# Recognition of an AsnC Family Transcriptional Regulator by a Nanobody

Target, an AsnC family transcriptional regulator or one domain of it: MVVAYVMVKAASGDADRIREAIRDLDGVAEAHIVAGDMDFVVKVDVADPTDVKRVAADGVQAISGVEDTQTYIAMG

Starting nanobody, the binder: QLQLVESGGGLVQAGGSMRLSCAASGTDDILYMGWHRQAPGKQRELVAKIVDDGTYYDDSVKGRFTISRDNTKNTVYLQMNSLKVEDTAVYYCAAILYENLGNDYWGQGTQVTVSS

The two are predicted to dock like this:
């Protein structure tokens, strides 16, 4: 069981579409729009640390409008 | 409810140093604590942040500013060295909690003025 937090920066525009696309990804437990330097905070809950990279890099980063992600694995 | 209290701002001459503090009142674990600034007529911009255990800096302050956190006090510091007139802004502390990711919290802001 691995929990990770992914901070997401996106191009200006359709935040609701991007949030919903993130929420549809397998392994995403929560996705929220935030203020500050990043546009979304995403909670990822997966079985294996390698799945965190797949969700963040292959999933979230592939969504149209996503510019950058920063991933932080929760310290237990 | 989390409250953030900034302190340490004021007037300083260019080339000088200043240290800002941001104290978080509350018991919850904090995912994000960071400093943002807003100059008159400009958009608020990130200065430095701590996310979990990682630190990050805007390029304009890298090498001059240092962010640090006292985990026992839920307090974040911003040490600002080699200050420039363009660093003049209201500096805001911001936080995001692990258990309430949909809400970001902001302090009231502290004015930093750098005179030539």
């Amino acid at each position: 069981m691995v929990v990770a937090y992914v901070m997401v920066k996106a191009a200006s525009g359709d935040a609701d579409r991007i949030r919903e696309a993130i929420r549809d990804l397998d392994g995403v437990a929560e996705a929220h729009i935030v203020a500050g330097d990043m546009d979304f905070v995403v909670k990822v809950d997966v079985a294996d640390p390698t799945d965190v990279k797949r969700v963040a890099a292959d999933g979230v980063q592939a969504i149209s409008g996503v510019e950058d992600t920063q991933t932080y694995i929760a310290m237990g | 409810q989390l409250q953030l209290v900034e302190s340490g701002g004021g007037l300083v001459q260019a080339g000088g140093s200043m240290r800002l503090s941001c104290a978080a009142s509350g018991t919850d674990d904090i995912l994000y604590m960071g400093w943002h600034r807003q100059a008159p007529g400009k958009q608020r911009e990130l200065v430095a942040k701590i996310v979990d255990d990682g630190t990050y800096y805007d390029d304009s302050v890298k090498g001059r500013f240092t962010i640090s956190r006292d985990n026992t006090k839920n307090t974040v510091y911003l040490q600002m060295n080699s200050l420039k007139v363009e660093d003049t802004a209201v500096y805001y502390c911001a936080a995001i909690l692990y258990e309430n990711l949909g809400n970001d919290y902001w302090g009231q802001g502290t004015q930093v003025t750098v005179s030539s």

The site combined target β-strands, bearing Tyr5, Met7, His32, Val41 and Tyr72, with a loop through Val34, Ala35 and Gly36. At the outset, the binder's Leu31, Tyr98 and Leu101 gathered around target Tyr5, its Val51 and Tyr56 met target Tyr72, and its Ile96, Asp104 and Trp106 lay along the loop. Target Asp37 received a hydrogen bond from binder Tyr32 and formed a salt bridge with binder Lys49.

All structures and effects on binding were computed predictions rather than measurements. Each variant was compared with its parent, the best design up to that point. Nanobody numbering is sequential, and CDR1 to CDR3 are its recognition loops.

## Variant 1

The p.Val51Asp + p.Ile96Leu + p.Tyr98Asn + p.Gly102Tyr variant was predicted to bind less tightly than the parent. It made polar two binder positions that had rested against target Tyr72 and Tyr5, which may have cost hydrophobic contact. No reliable binding geometry emerged to test that inference, and the parent was kept.

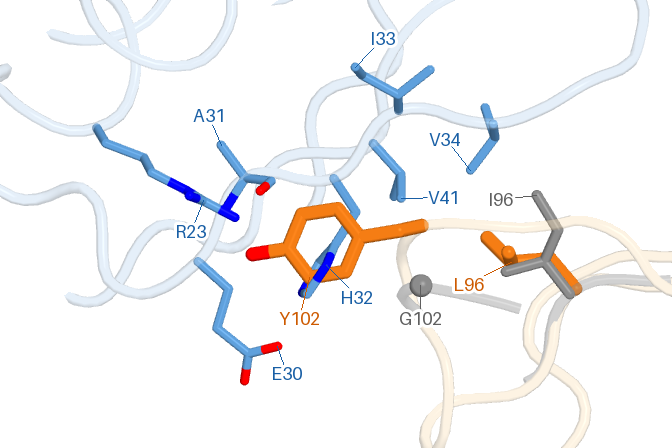
Binder p.Gly102Tyr and p.Ile96Leu are overlaid on the parent's pose near target His32, Ile33 and Val34, with old side chains gray, new ones orange and target residues blue. The close-ups each come from a single predicted structure, whose polar contacts are dashed; the text goes by what most predictions agree on, which may be fewer bonds.

## Variant 2

The p.Asp52Asn + p.Ile96Leu + p.Tyr98Phe + p.Gly102Leu mutant was expected to bind less avidly than the parent and was dropped. Three replacements were conservative, whereas the fourth added bulk where binder Gly102 had grazed target His32 and Ile33. Crowding was possible, but the complex was too uncertain to show it.

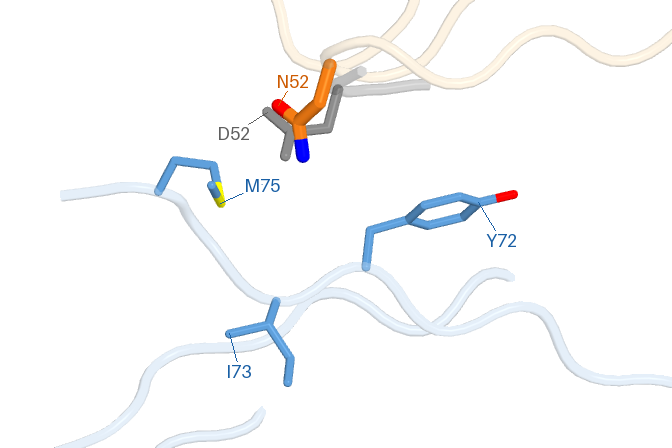
Binder p.Asp52Asn is overlaid on the parent's pose near target Tyr72, Ile73 and Met75.

## Variant 3

According to the prediction, p.Val51Ile + p.Tyr98Phe + p.Leu101Gly + p.Asp104Gly likely diminished binding, so the parent stayed. The glycines removed the side chains of binder Leu101, which had spanned target Tyr5, His32 and Val41, and binder Asp104, which had hydrogen-bonded to the target's Ala35 backbone. CDR3 may thus have lost its footing, although the new contacts could not be assigned.

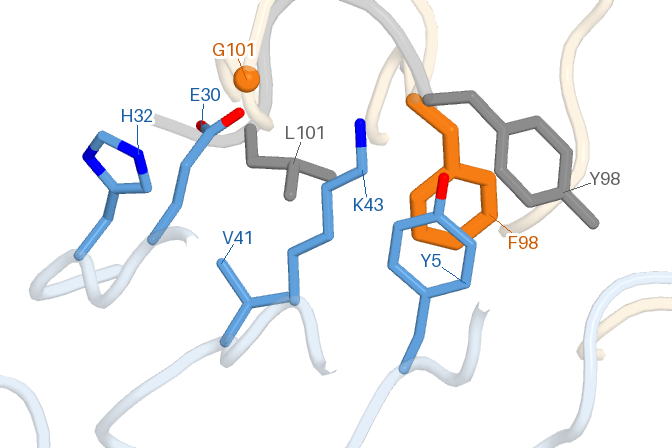
Binder p.Leu101Gly and p.Tyr98Phe are superimposed on the parent's pose beside target Tyr5, His32 and Val41.

## Variant 4

The computed effect of p.Leu31Phe + p.Tyr56Trp + p.Ile96Glu + p.Asp104Leu was reduced target engagement, and the variant was discarded. A charge replaced the isoleucine against target Val34, while a hydrocarbon replaced the polar partner of target Ala35. Both looked like chemical mismatches, but no dependable structure confirmed either.

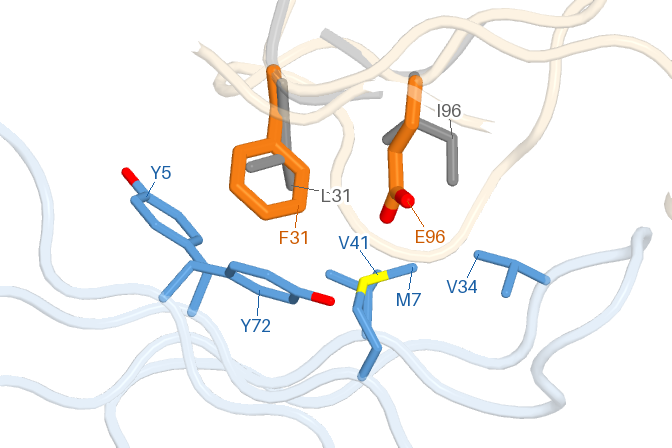
Binder p.Leu31Phe and p.Ile96Glu are overlaid on the parent's pose near target Tyr5, Met7 and Val34.

## Variant 5

The combination p.Leu31Phe + p.Val51Ile + p.Tyr98Phe was neutral for predicted binding and was not adopted. All three positions kept their aromatic partners, and binder Phe31 also reached target Met7. Binder Leu101, however, lost touch with target His32, so gain and loss may have cancelled.

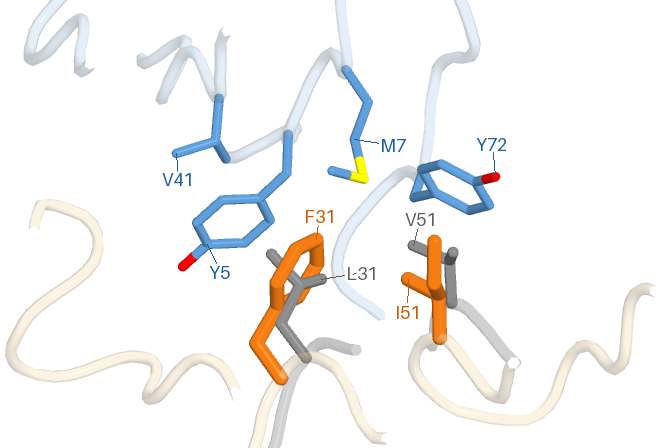
Binder p.Leu31Phe and p.Val51Ile appear with target Tyr5, Met7 and Tyr72.

## Variant 6

Next to the parent, the p.Val51Phe + p.Tyr56Arg variant was predicted to bind about equally well. Both original residues had leaned on target Tyr72, and either a phenyl or a guanidinium group can associate with such a ring. The variant's placement was too doubtful to explain the result, and the parent remained.

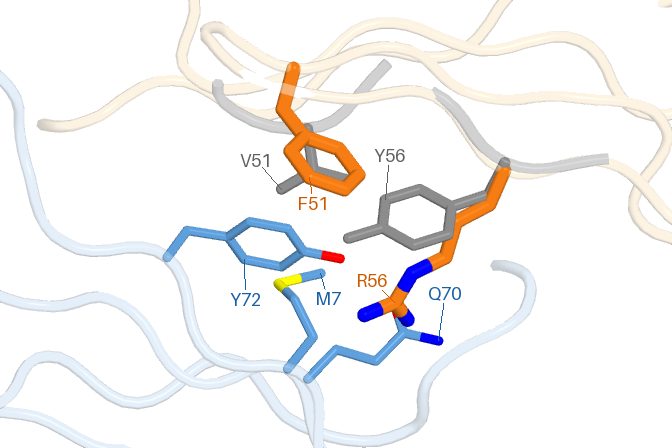
Binder p.Tyr56Arg and p.Val51Phe are superimposed on the parent's pose near target Met7, Gln70 and Tyr72.

## Variant 7

The p.Leu31Phe + p.Lys49Asn variant was modelled as binding less tightly than the parent and was set aside. Asparagine could not reproduce the salt bridge from binder Lys49 to target Asp37. Since binder Phe31 had been tolerated in variant 5, the lost lysine was the likelier cause, though the new geometry was uncertain.

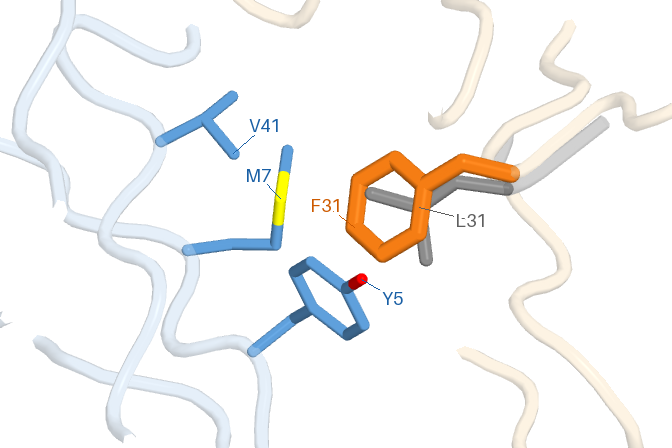
Binder p.Leu31Phe is shown with target Tyr5, Met7 and Val41.

## Variant 8

The p.Leu31Phe + p.Tyr32His + p.Asp53Glu + p.Tyr98Ile mutant was expected to bind less avidly, leaving the parent in place. It altered the hydrogen-bond donor to target Asp37 and removed a ring from beside target Tyr5; binder Asp53 had made no lasting contact. Without a trustworthy pose, the loss could not be traced further.

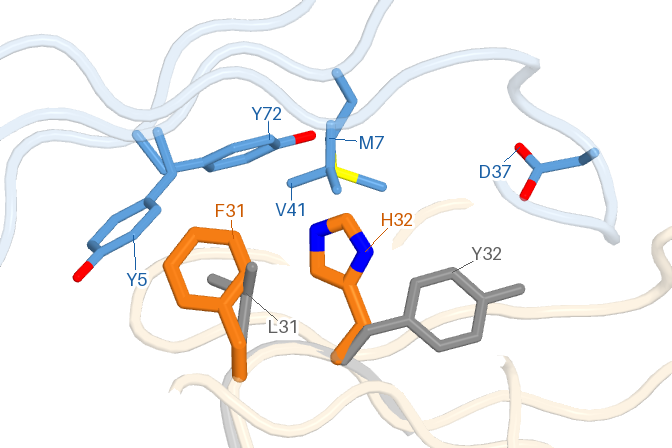
Binder p.Leu31Phe and p.Tyr32His are overlaid on the parent's pose near target Tyr5, Met7 and Asp37.

## Variant 9

By computation, p.Ile96Leu + p.Tyr98Phe + p.Leu101Phe likely weakened binding, and it was not retained. All three positions stayed hydrophobic, which suggested that shape mattered, either against target Val34 or among target Tyr5, His32 and Val41. The new side chains could not be located with confidence.

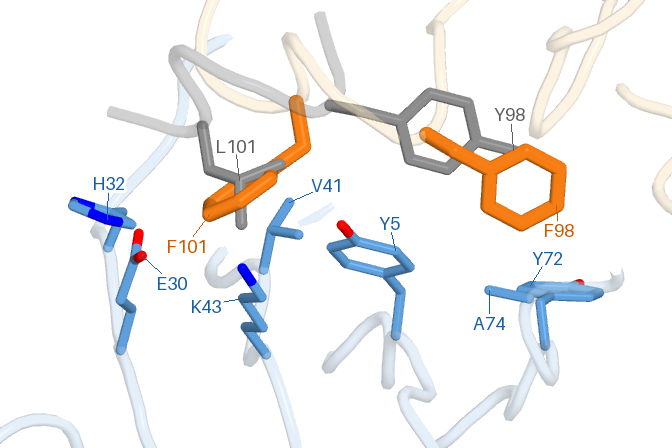
Binder p.Leu101Phe and p.Tyr98Phe appear with target Tyr5, His32, Val41 and Tyr72.

## Variant 10

With p.Tyr32Ala + p.Val51Leu, predicted engagement fell below that of the parent, which was kept. Alanine gave up the hydrogen bond to target Asp37 and offered little surface in return, while leucine lengthened the side chain that had faced target Tyr72. The poorly defined complex did not distinguish these effects.

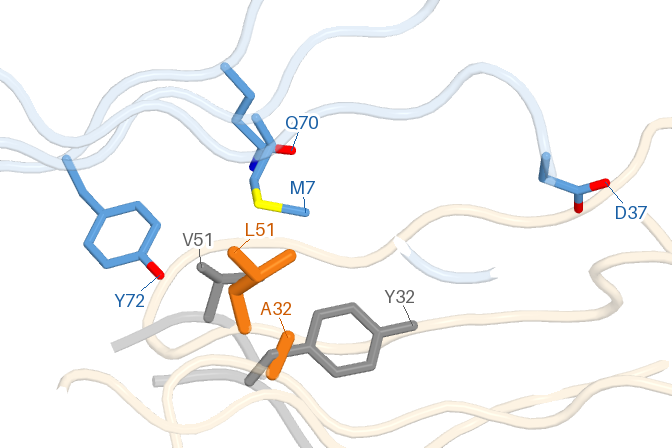
Binder p.Val51Leu and p.Tyr32Ala are shown with target Met7, Asp37 and Tyr72.

## Variant 11

The combination p.Tyr32Ile + p.Tyr56Arg + p.Asp104Glu was a winner for predicted binding by a wide margin and became the parent. Binder Ile32 lay against target Met7 instead of bonding to Asp37. Binder Arg56 gave up target Tyr72, ran alongside Lys9 and formed a salt bridge with Asp39. The longer binder Glu104 kept the bond to the target's Ala35 backbone and also reached Val34.

The whole nanobody shifted. Its Lys49 switched from target Asp37 to Asp39, its Val51 gained target Met7 and its Asp52 gained target Tyr72, while its framework residues His36 and Leu46 released target Gly36 and Asp37. Covering the methionine and bringing two positive charges to one carboxylate plausibly explained the gain. Arg56 had brought no net advantage in variant 6, so its value probably depended on the accompanying replacements.

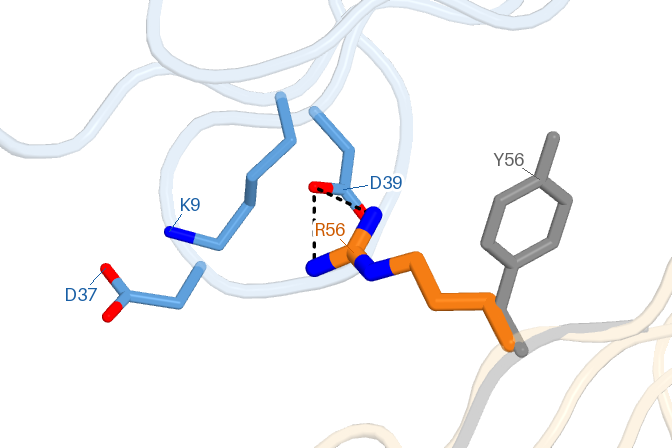
Binder p.Tyr56Arg is shown near target Lys9, Asp37 and Asp39, with the old binder superimposed on the new pose.

## Variant 12

Beside its parent, the p.Leu31Ile + p.Ile32Glu + p.Gly54Leu + p.Leu101Tyr variant was predicted to bind far worse and was dropped. Glutamate put a charge where binder Ile32 had covered target Met7, and tyrosine demanded more room than binder Leu101. Either could have disrupted the interface, but no convincing arrangement was found.

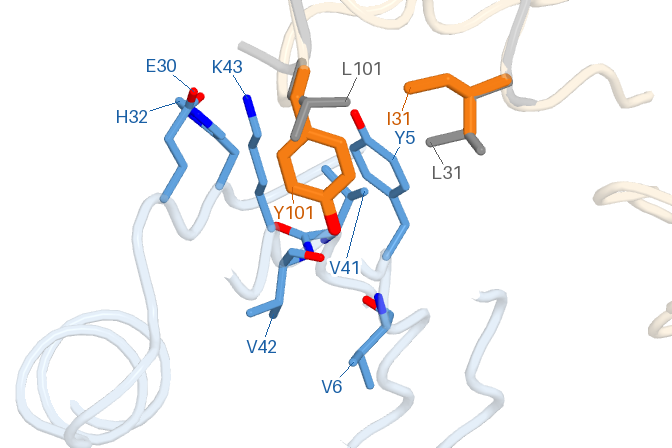
Binder p.Leu101Tyr and p.Leu31Ile are overlaid on the parent's pose near target Tyr5, His32, Val41 and Lys43.

## Variant 13

The p.Val51Phe + p.Asn100Asp variant was predicted to bind more tightly than the parent, and both replacements were carried forward. Binder Phe51 retained target Met7 and Tyr72 and extended to Gln70, while binder Lys49 gained a hydrogen bond to the target's Ala35 backbone. Binder position 100 had no persistent contact before or after. The larger hydrophobic side chain was therefore the likelier contributor, although an effect of the added charge could not be excluded.

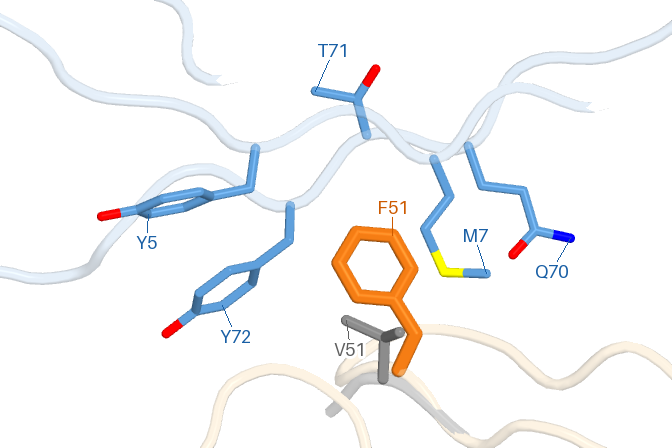
Binder p.Val51Phe appears among target Met7, Gln70 and Tyr72.

## Variant 14

The p.Arg56Phe + p.Gly102Arg mutant was expected to bind far less avidly than the parent and was discarded. Phenylalanine could not maintain the salt bridge to target Asp39, and arginine added bulk and charge where glycine had only brushed target His32. The binding mode became uncertain, leaving both explanations open.

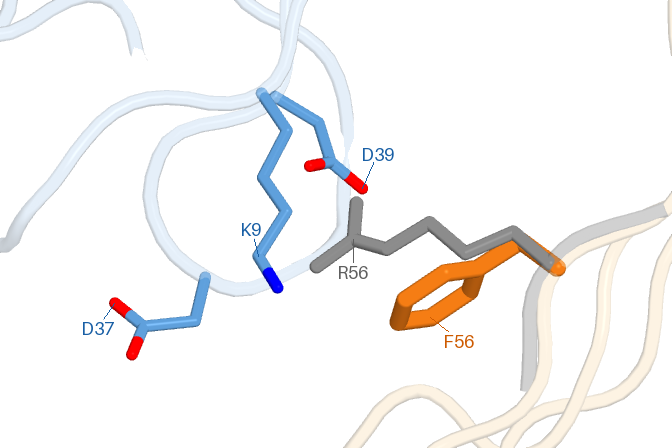
Binder p.Arg56Phe is overlaid on the parent's pose beside target Lys9, Asp37 and Asp39.

## Variant 15

The prediction indicated that p.Asp52Val + p.Leu101Gln likely diminished binding greatly, so the parent stood. Binder Leu101 had nestled among target Tyr5, His32, Val41 and Lys43, where an amide might be costly to bury. Valine also changed a neighbor of target Tyr72, and no reliable structure separated the two effects.

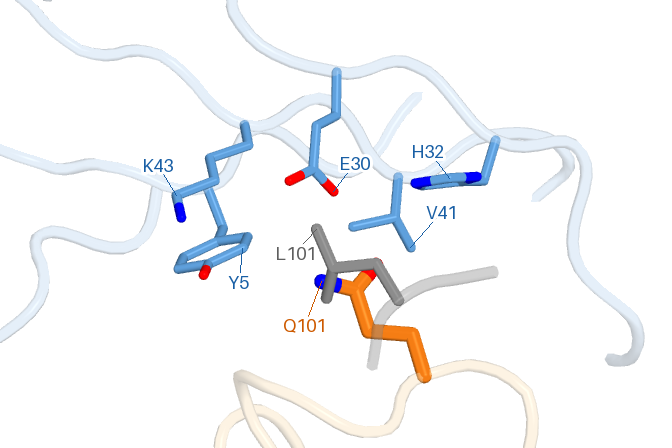
Binder p.Leu101Gln is shown with target Tyr5, His32, Val41 and Lys43.

## Variant 16

The modelled effect of p.Leu101Arg + p.Gly102Leu was sharply reduced engagement, and neither replacement was kept. In the parent's geometry, arginine would have brought positive charge toward target Val41 and Lys43, and leucine might have crowded target His32. These remained inferences, because the variant could not be placed securely.

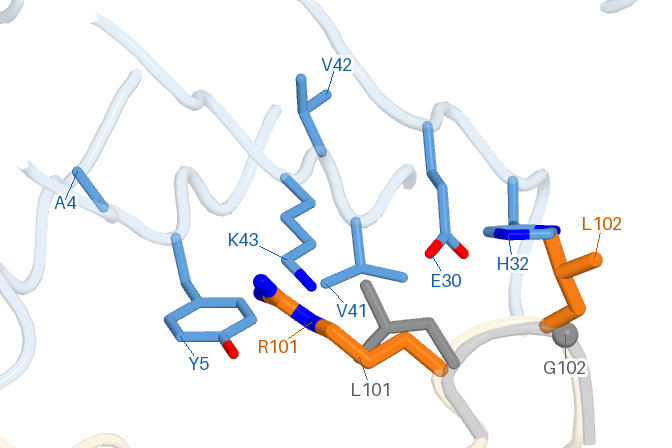
Binder p.Leu101Arg and p.Gly102Leu are superimposed on the parent's pose near target Glu30, His32, Val41 and Lys43.

## Variant 17

The combination p.Ile32Leu + p.Asp52Gly + p.Glu104Asp lost to the parent in predicted binding and was set aside. Binder Leu32 still met target Met7, but binder Gly52 let go of target Tyr72. The shorter binder Asp104 held its bond to target Ala35 while losing close packing with that residue and Val34, and binder Lys49 lost its own bond to that backbone. Thinner contact with the loop may have contributed to the decline.

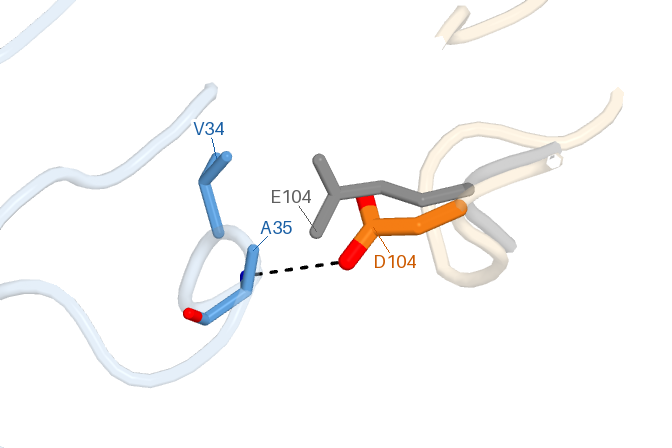
Binder p.Glu104Asp appears beside target Val34 and Ala35.

## Variant 18

Compared with the parent, the p.Phe51Met + p.Asp52Gly + p.Tyr98Phe + p.Leu101Ile variant was predicted to bind far better, and it became the new parent. Binder Met51 kept target Met7 and Tyr72 and exchanged Gln70 for Tyr5, Val6 and Thr71, perhaps because a flexible chain followed the strands more closely than a ring. Binder Phe98 touched both target tyrosines and made a backbone hydrogen bond to Tyr5. Binder Ile101 added target Glu30 to the leucine's former partners.

Binder Gly52 only skimmed target Tyr72, but may have helped CDR2 settle, since binder Thr55 gained a backbone hydrogen bond to target Gln70. The bond from binder Lys49 to target Ala35 was lost and thus appeared dispensable. Gly52 and Phe98 had each occurred in unsuccessful variants, so the credit belonged to the combination.

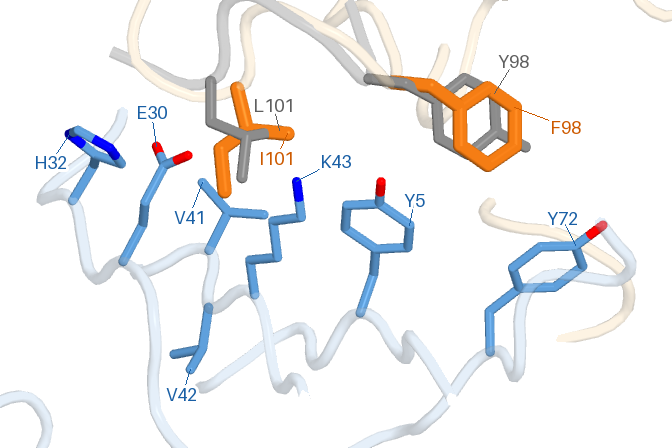
Binder p.Leu101Ile and p.Tyr98Phe are shown with target Tyr5, Glu30, His32, Val41 and Tyr72.

## Variant 19

The p.Lys49His + p.Met51Phe + p.Gly52Ile + p.Thr55Asn variant was computed to bind far less tightly than the parent and was rejected. Binder His49 stayed against target Met7 but lacked the salt bridge to Asp39, and binder Asn55 lost the backbone bond to target Gln70. Binder Arg56 lost a salt bridge with target Asp68 and sat close to the like charge of Lys9, while binder Phe98 lost its backbone bond to target Tyr5.

Binder Phe51 and Ile52 both contacted target Tyr72, and binder Glu99 gained polar links to target Tyr5 and Lys43. These apparently did not compensate for the disrupted network.

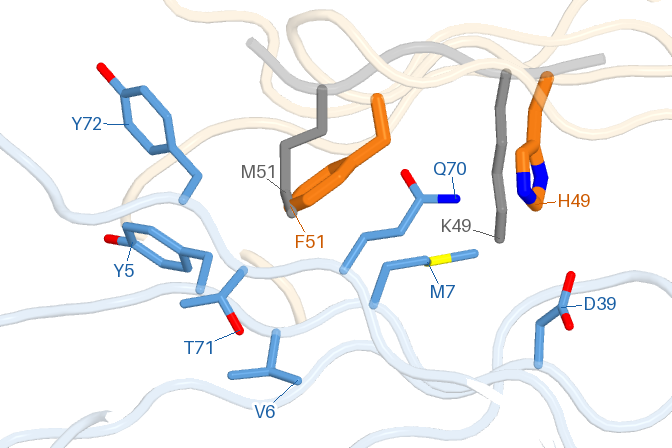
Binder p.Met51Phe and p.Lys49His appear with target Met7, Asp39, Gln70 and Tyr72.

## The resulting design

Variant 18 was the best overall, with a confidently modelled interface and far better predicted binding than the start. It carried p.Tyr32Ile + p.Val51Met + p.Asp52Gly + p.Tyr56Arg + p.Tyr98Phe + p.Asn100Asp + p.Leu101Ile + p.Asp104Glu.

Final sequence: QLQLVESGGGLVQAGGSMRLSCAASGTDDILIMGWHRQAPGKQRELVAKIMGDGTRYDDSVKGRFTISRDNTKNTVYLQMNSLKVEDTAVYYCAAILFEDIGNEYWGQGTQVTVSS

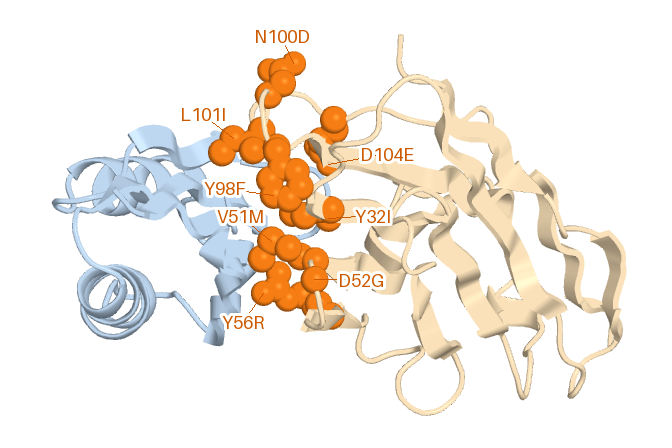
The whole final complex is shown with the target pale blue, the binder pale orange and side chains that differ from the start as orange spheres.

## What the target wanted from a binder

Because replacements always came in groups, preferences at single positions were inferred. Across the target's strands, the predictions favored fitted hydrophobic side chains: binder Ile32 against target Met7, a flexible Met51 spanning target Tyr5, Met7 and Tyr72, an aromatic Phe98 against both tyrosines, and a branched aliphatic residue at 101 over target His32 and Val41. Binder Leu31 and Ile96 completed the cover of target Tyr5 and Val34.

Around this patch, they favored positive charges at binder positions 49 and 56, both paired with target Asp39 and the arginine also with Asp68. They also favored a glutamate at binder position 104, long enough to lie along the target loop while bonding to its backbone, and backbone hydrogen bonds from binder Thr55 and Phe98.

The predictions disfavored combinations that removed either positive charge, put an acid at binder position 32, 51 or 96, enlarged Gly102, or gave position 101 a glycine or an aromatic, polar or charged side chain.